The target is an archaeal Roadblock/LAMTOR2 domain-containing protein: MKPFFQEFCDKVITLDKSIRFAGIADEDGKLMATAERKGLKPLLNPEERAQYAITAATRQYTRLRWEYLLGRINYAMSHYAKLIRATIPIADENSRLSYVLLLSFDVDGENVHNVIMKKIIPLVRKNMGKFLEEHTRTNP

The starting design is an 82-residue minibinder: GASERERNRREAERLALEMRRVSLESDSDQEVVDETVRLVPGEAFDDFMEFPADYLEEHAGEFTIPELYLLARVFRKFVEAR

The predicted pose of the binder on its target:
């Protein structure tokens, strides 16, 4: 796997103290890179993480079909009693999924919406060219 | 009974033909078609296609990781083919 995905995940982890996990999966749910908060014991074992990545990527397809009407998706969030999860699709101009950014937050994190919208999404947008170049390189 | 078994067989045949239609650009995916019919036979395929992410999440323990990848790719191919 290439340094870009890992560098991106490592950067995302540093953006806010509430971020527990950042991962990038491709359009089939294959994990390209992951980063976790230092000292954190993962809640999911590797098999559970793979299962989650696959279902999370698959779920984006049902959401992306509405972009023609509703505009570009920013993120989706699931708020559990013990964890906040979020996904950000990384799609081309035709709403075709290239990657999905997988995120987990402390449940008591303040302003998780603002962290996503003001810190994480700008970083994704800044790197869109690199994401799409990587996808084209591996899917000619 | 017998009529239900025959209806399920006809539904499996129709599904196999639909999968081959959406796979034409990727060519010769008979193994993928056969495996999909085995993994999500009959009405299960309809449930999967209607709510694919929920289906995969609810049934993840019934499949190996490679089987989950196969099913996720099948759905993506249908979406991309329309």
């Amino acid at each position: 796997m290439k340094p870009f995905f890992q560098e991106f995940c490592d950067k995302v982890i540093t953006l806010d103290k509430s971020i527990r996990f950042a991962g990038i999966a491709d359009e089939d749910g294959k994990l390209m890179a992951t980063a976790e908060r230092k000292g954190l014991k993962p809640l999911l074992n590797p098999e559970e993480r793979a299962q989650y990545a696959i279902t999370a990527a698959t779920r984006q397809y049902t959401r992306l079909r509405w972009e023609y009407l509703l505009g570009r998706i920013n993120y989706a969030m699931s708020h559990y009693a013990k964890l906040i999860r979020a996904t950000i699709p990384i799609a081309d101009e035709n709403s075709r999924l290239s990657y999905v950014l997988l995120l987990s937050f402390d449940v008591d994190g303040e302003n998780v919406h603002n962290v996503i919208m003001k810190k994480i999404i700008p970083l994704v947008r800044k790197n869109m060219g690199k994401f799409l170049e990587e996808h084209t390189r591996t899917n000619p | 009974g017998a009529s239900e078994r025959e209806r399920n067989r006809r539904e499996a045949e129709r599904l196999a033909l639909e999968m081959r239609r959406v796979s034409l650009e990727s060519d010769s995916d008979q193994e993928v078609v056969d495996e999909t019919v085995r993994l999500v036979p009959g009405e299960a395929f309809d449930d999967f296609m209607e709510f694919p992410a929920d289906y995969l999440e609810e049934h993840a323990g019934e499949f190996t990781i490679p089987e989950l990848y196969l099913l996720a790719r099948v759905f993506r191919k249908f979406v991309e083919a329309r």

The site is a helical face of the target running from Glu47 to Thr62, together with a loop spanning Glu27 to Lys30. The binder's helix 3 lies against target Thr58 and Arg59, while its helix 4 covers target Ile54 and Tyr61 and reaches the loop. All structures and effects on binding described here are computed, not measured. Each mutant is built on the best design so far, and its substitutions are carried forward only if it improves on that design.

Is L56F+R73T predicted to bind better or worse than the starting design? Binder Leu56 rests on target Thr58, and binder Arg73 forms a salt bridge with target Asp28. The prediction is far worse. No reliable bound arrangement emerges, so there are no new contacts to inspect. A bulky ring may crowd the interface, or the lost charge pair may matter.

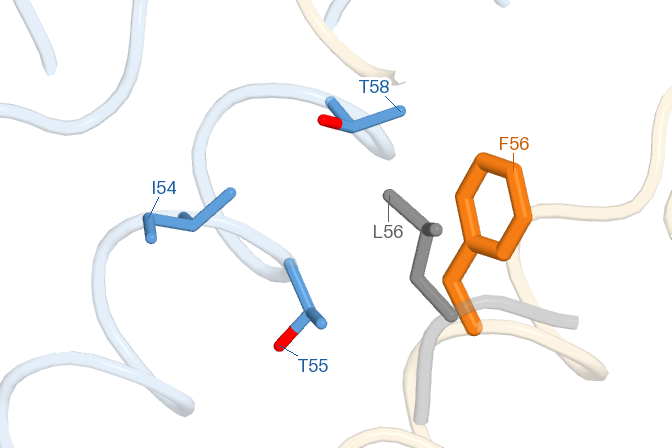
L56F, with the old side chain in gray, the new one in orange, and target Ile54, Thr55 and Thr58 in blue. In every panel, a dashed line is a polar contact in that particular model; the discussion ignores those that don't recur across predictions.

Does V74R compromise modelled binding? Binder Val74, in helix 4, makes no lasting contact with the target. Predicted binding strengthens greatly, and this becomes the best design so far. Arg74 has no stable target partner either, but binder Asn8, Glu11 and Leu15 now meet target Pro46, while binder Pro52 and Phe75 leave target Thr62. The benefit seems indirect, perhaps a shift in how the helices sit.

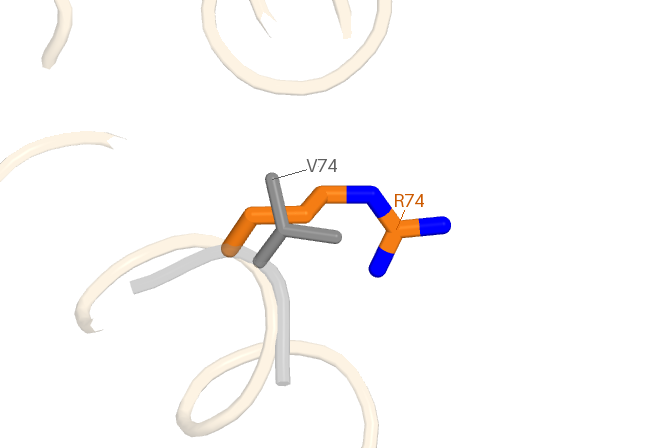
V74R, with no target residue near enough to draw.

If R5S+R20Q were made, would predicted binding suffer? In the binder's helix 1, Arg5 has no regular target partner and Arg20 only grazes target Lys30. No, binding is expected to hold steady, so neither substitution is kept. Gln20 hydrogen-bonds to that lysine, but a bond that competes with water may add little.

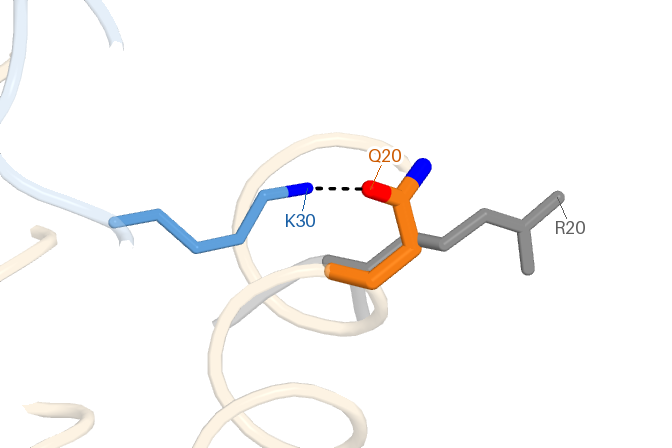
R20Q beside target Lys30.

Is binding expected to survive R5K+L15F+L56D intact? Binder Arg5 has no lasting contact, Leu15 touches target Pro46, and Leu56 sits on target Thr58. No, modelled binding weakens sharply, with no dependable placement of the binder. Burying a carboxylate in place of leucine is probably costly. Both mutants that replace Leu56 fare badly, although neither changes it alone.

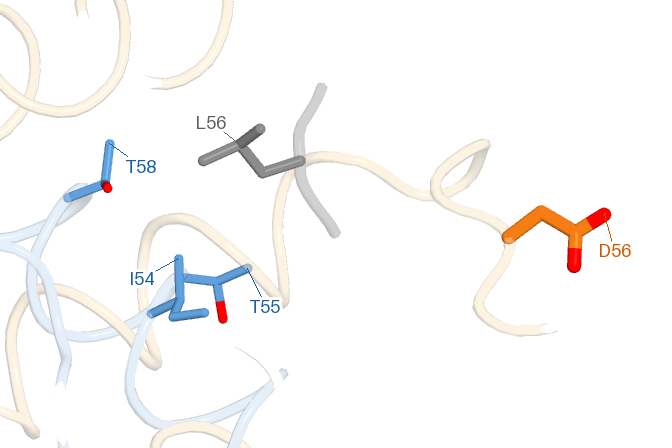
L56D laid onto the earlier design's pose, with target Ile54, Thr55 and Thr58.

Would E57R+E80Q be expected to bind better or worse than the best design so far? Binder Glu57, in helix 3, pairs with target Arg59, and Glu80, in helix 4, with target Arg96. The mutant is predicted to bind far worse. Arg57 puts a positive charge beside target Arg59, while Gln80 keeps packing against target Arg96 and hydrogen-bonds to it. Losing both salt bridges and adding repulsion is the likely cause.

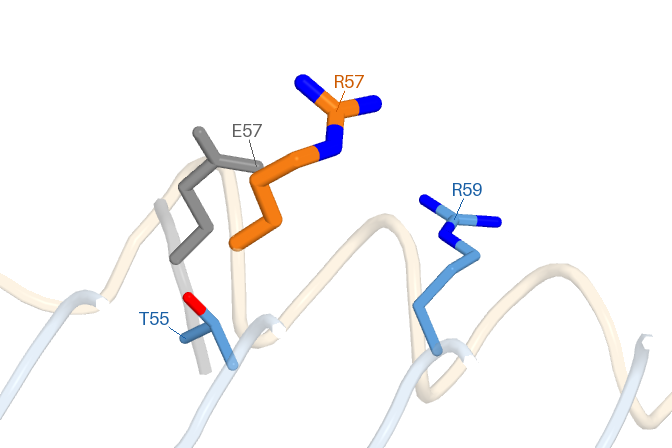
E57R with target Thr55 and Arg59.

Is computed binding compromised by P52F+R82Q? Binder Pro52, in helix 3, lies against target Thr58, and the binder's terminal Arg82 has no settled contact. No, predicted binding strengthens, and both substitutions are kept. Neither new residue engages the target consistently. However, binder Asp46 gains a salt bridge to target Arg65, and binder Met49 settles on target Tyr61 and Thr62, as the contacts with target Pro46 disappear. Removing a proline may let helix 3 fit more closely, though that change is not tested alone.

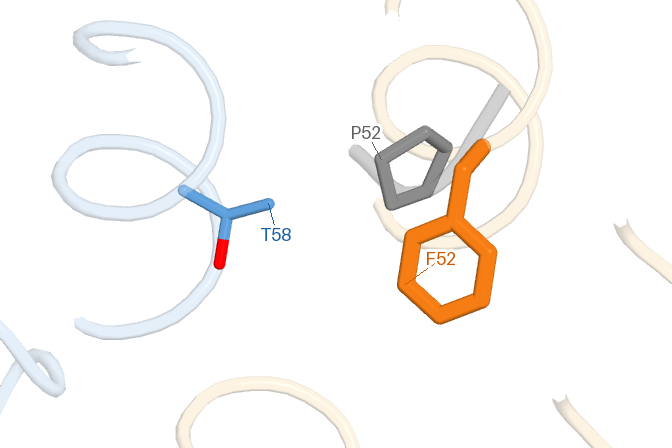
P52F near target Thr58.

Would modelled binding suffer with E4R+E80Y? Binder Glu4, in helix 1, has no stable target partner, while Glu80 holds target Arg96 through packing, a salt bridge and a backbone hydrogen bond. No, computed binding stays about level, and the mutant is set aside. Tyr80 lies against target Tyr61 and Arg96 and hydrogen-bonds to the backbone of target Leu97. These gains may be offset by the lost salt bridge, by binder Val79 leaving target Tyr61, or by the charge reversal at position 4.

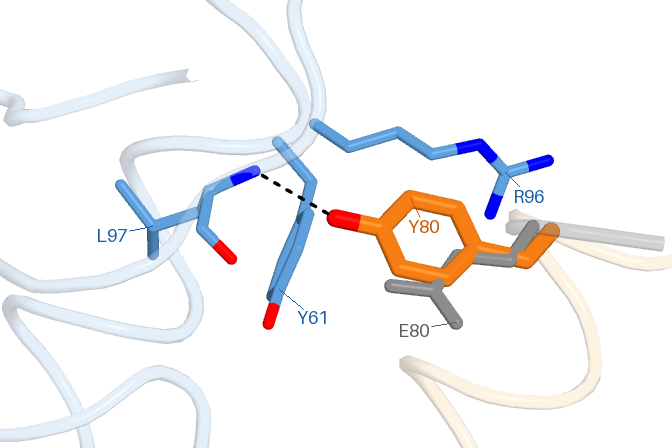
E80Y with target Tyr61, Arg96 and Leu97.

Is binding expected to come through A44V+E80Y intact? Binder Ala44, in helix 3, makes no lasting contact, and Glu80 is still paired with target Arg96. Yes, and it is predicted to improve, so both substitutions are carried forward. Tyr80 makes the same contacts as in the previous mutant, and Val44 has no regular target partner. The difference therefore seems to lie in adding A44V or omitting E4R, and the contacts do not explain it.

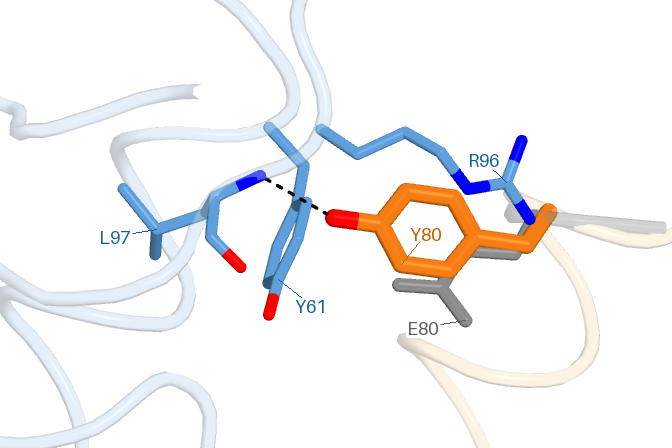
E80Y in this mutant, beside target Tyr61, Arg96 and Leu97.

Is F75R expected to bind better or worse than the best design so far? Binder Phe75, in helix 4, rests on target Thr58 and Tyr61. Far worse, according to the prediction. Arg75 still touches target Thr58 and hydrogen-bonds to its backbone, but loses target Tyr61. This spot apparently suits a nonpolar ring much better than a charged group that must shed water to enter.

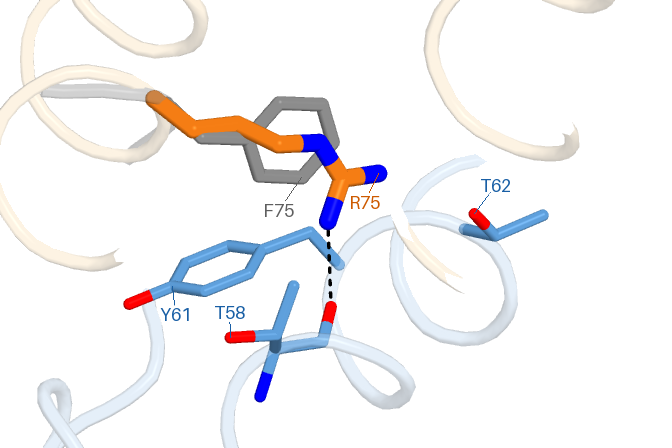
F75R among target Thr58, Tyr61 and Thr62.

Does D54E+A60D compromise predicted binding? In the binder's helix 3, Asp54 forms a salt bridge with target Arg59, and Ala60 touches target Gln51. Yes, modelled binding is compromised. Glu54 only brushes the arginine, Asp60 stays against the glutamine, and binder Leu56 loses a contact with target Thr55. The longer acid may misplace its charge, and the new one may be poorly solvated.

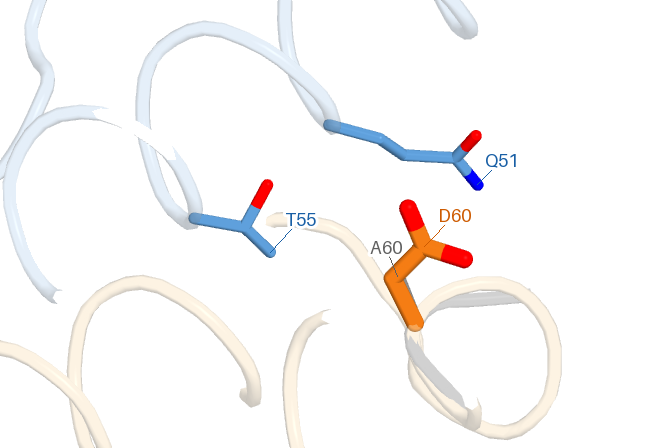
A60D with target Gln51 and Thr55.

If A53P were made, would computed binding suffer? Binder Ala53, in helix 3, sits against target Arg59. Yes, binding is expected to suffer. Pro53 touches target Thr58 as well as Arg59, but binder Glu50 loses its salt bridge to that arginine. Proline cannot donate a backbone hydrogen bond and may distort the helix that positions the acid.

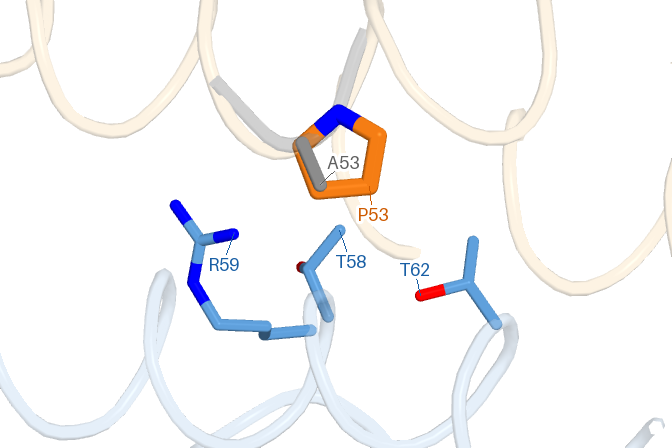
A53P with target Thr58, Arg59 and Thr62.

Does modelled binding survive A60L+Y80W intact? Binder Ala60 touches target Gln51, while Tyr80 contacts target Tyr61, Arg96 and the backbone of Leu97. No, predicted binding weakens. Leu60 additionally reaches target Thr55, but binder Leu68 loses target Gln51. Trp80 spans target Glu27, Tyr61 and Arg96, with a backbone hydrogen bond to Arg96 but none to Leu97. Crowding at position 60 or loss of the tyrosine hydroxyl could outweigh the extra packing.

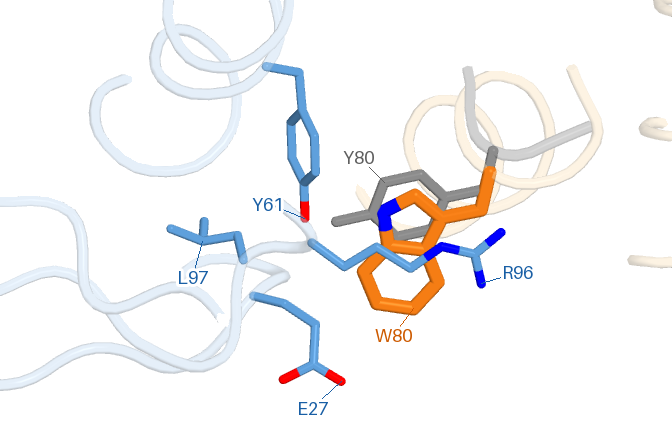
Y80W with target Glu27, Tyr61, Arg96 and Leu97.

Is D46N+R76V+Y80N predicted to bind better or worse than the best design so far? Binder Asp46 pairs with target Arg65. Binder Arg76 pairs with target Asp28 and lies across target Glu27 and Tyr61, while binder Tyr80 engages target Tyr61, Arg96 and Leu97. The computed result is far worse. Asn46 hydrogen-bonds to target Arg65 and Val76 retains the packing, but both salt bridges vanish, and Asn80 holds only target Arg96. Any of these losses could contribute.

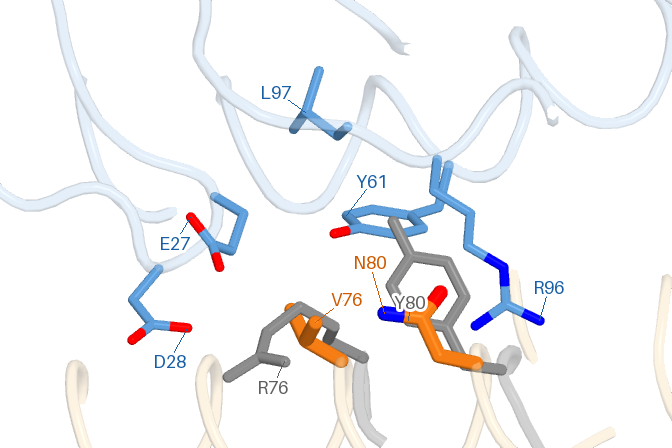
R76V and Y80N with target Glu27, Asp28, Tyr61, Arg96 and Leu97.

Is modelled binding compromised by A60L+Y80L? Again, binder Ala60 starts on target Gln51, and Tyr80 on target Tyr61, Arg96 and Leu97. Yes, severely so in the prediction. Leu60 behaves as before, while Leu80 touches only target Arg96. Since A60L+Y80W loses less ground, an aromatic ring at position 80 seems preferable to leucine, probably because it also reaches target Tyr61.

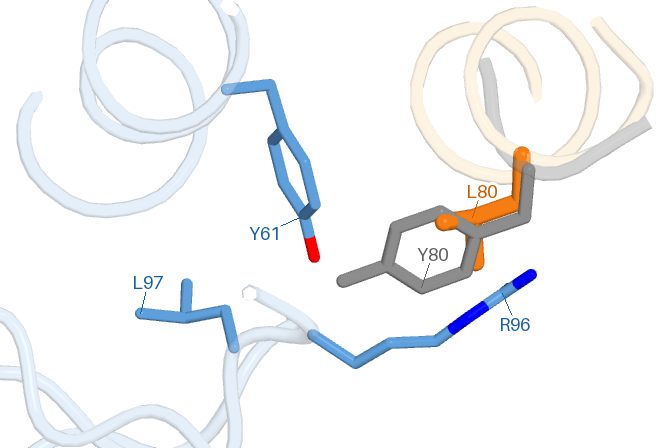
Y80L with target Tyr61, Arg96 and Leu97.

Would binding be expected to suffer with R20I+H59N+Y69L? Binder Arg20 and His59 have no stable target contacts here, and Tyr69, in helix 4, lies on target Asp28, Lys30 and Ile54. No, predicted binding actually improves, and all three substitutions are kept. Leu69 retains the same partners, while Ile20 and Asn59 acquire none. Binder Phe52, Ile65 and Ala72 gain contacts with target Thr58, Gln51 and Asp28, respectively, although others lapse, including that of binder Arg73 with target Asp28. The smaller leucine may let helix 4 settle differently, but the credit cannot be assigned to one substitution.

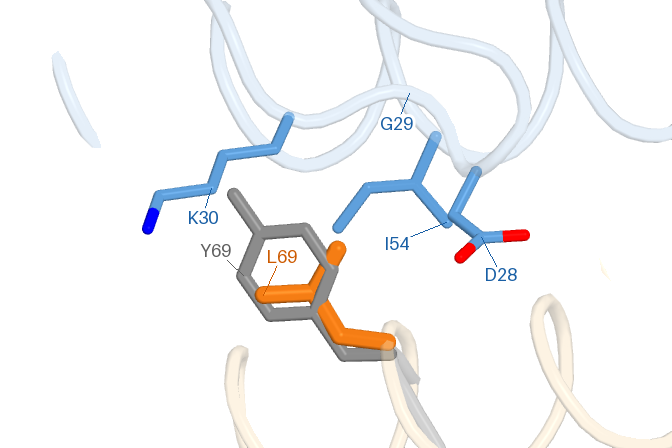
Y69L with target Asp28, Gly29, Lys30 and Ile54.

Does predicted binding remain intact after L68S+R76V? In the binder's helix 4, Leu68 covers target Gln51 and Ile54, and Arg76 engages target Glu27, Asp28 and Tyr61. No, modelled binding weakens greatly. Ser68 hydrogen-bonds to target Gln51 and still touches Ile54, while Val76 keeps only target Tyr61. Reduced nonpolar coverage and the missing salt bridge are both plausible causes.

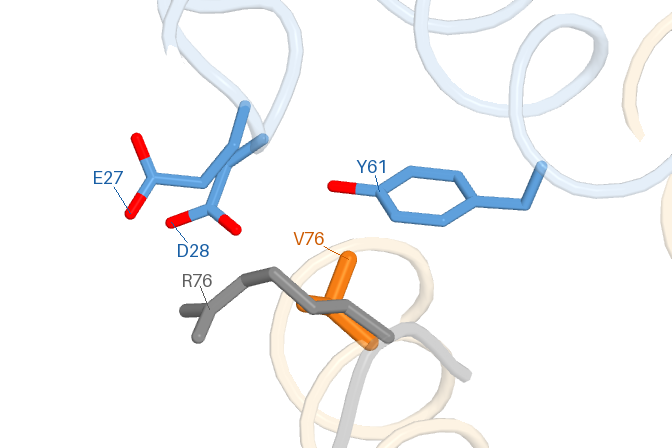
R76V with target Glu27, Asp28 and Tyr61.

Would M49F+L68Y be expected to bind better or worse than the best design so far? Binder Met49, in helix 3, rests on target Tyr61 and Thr62, and Leu68 on target Gln51 and Ile54. The mutant is predicted to bind far worse. Phe49 shifts to target Arg65. Tyr68 keeps its partners, but binder Leu56 leaves target Thr58 and binder Leu69 leaves target Asp28. One or both rigid rings may prop the surfaces apart.

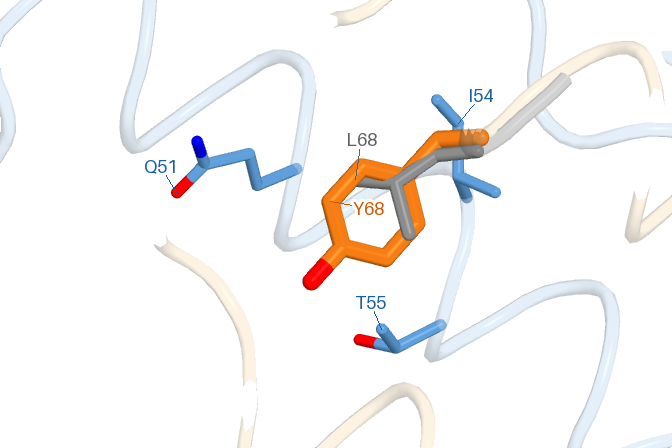
L68Y with target Gln51, Ile54 and Thr55.

The best design overall, predicted to bind far better than the start, carries R20I+A44V+P52F+H59N+Y69L+V74R+E80Y+R82Q: GASERERNRREAERLALEMIRVSLESDSDQEVVDETVRLVPGEVFDDFMEFFADYLEENAGEFTIPELLLLARRFRKFVYAQ

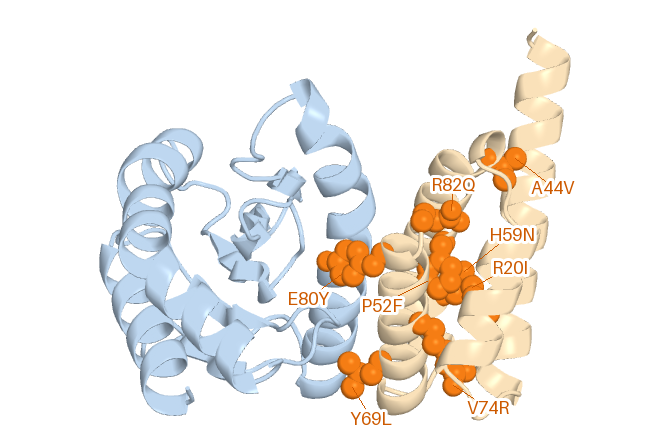
The final complex, with the target in pale blue, the binder in pale orange and side chains that differ from the start as orange spheres.

Against this target, the predictions favor a snug nonpolar center bordered by matched charges. Binder Phe75 supplies a ring against target Thr58 and Tyr61, with binder Phe52 and Leu56 also on that threonine. The binder's flexible Met49 covers target Tyr61 and Thr62, and its aliphatic Ile65, Leu68 and Leu69 gather around target Ile54. At binder position 80 an aromatic side chain is favored, with tyrosine able to span target Tyr61 and Arg96 and bond to the backbone of Leu97.

The favored charges are acids at binder positions 50, 54 and 57 around target Arg59, an acid at 46 facing target Arg65, and arginine at 76 facing target Asp28. Binder Arg74 is also predicted to help, despite having no lasting target contact.

The predictions argue most directly against arginine at binder position 75 and proline at 53. Less certainly, because the substitutions come in combinations, they discourage removing those salt bridges, placing a positive charge beside target Arg59, enlarging binder Ala60, or exchanging binder Met49, Leu56 or Leu68 for rings, or either leucine for a small polar residue.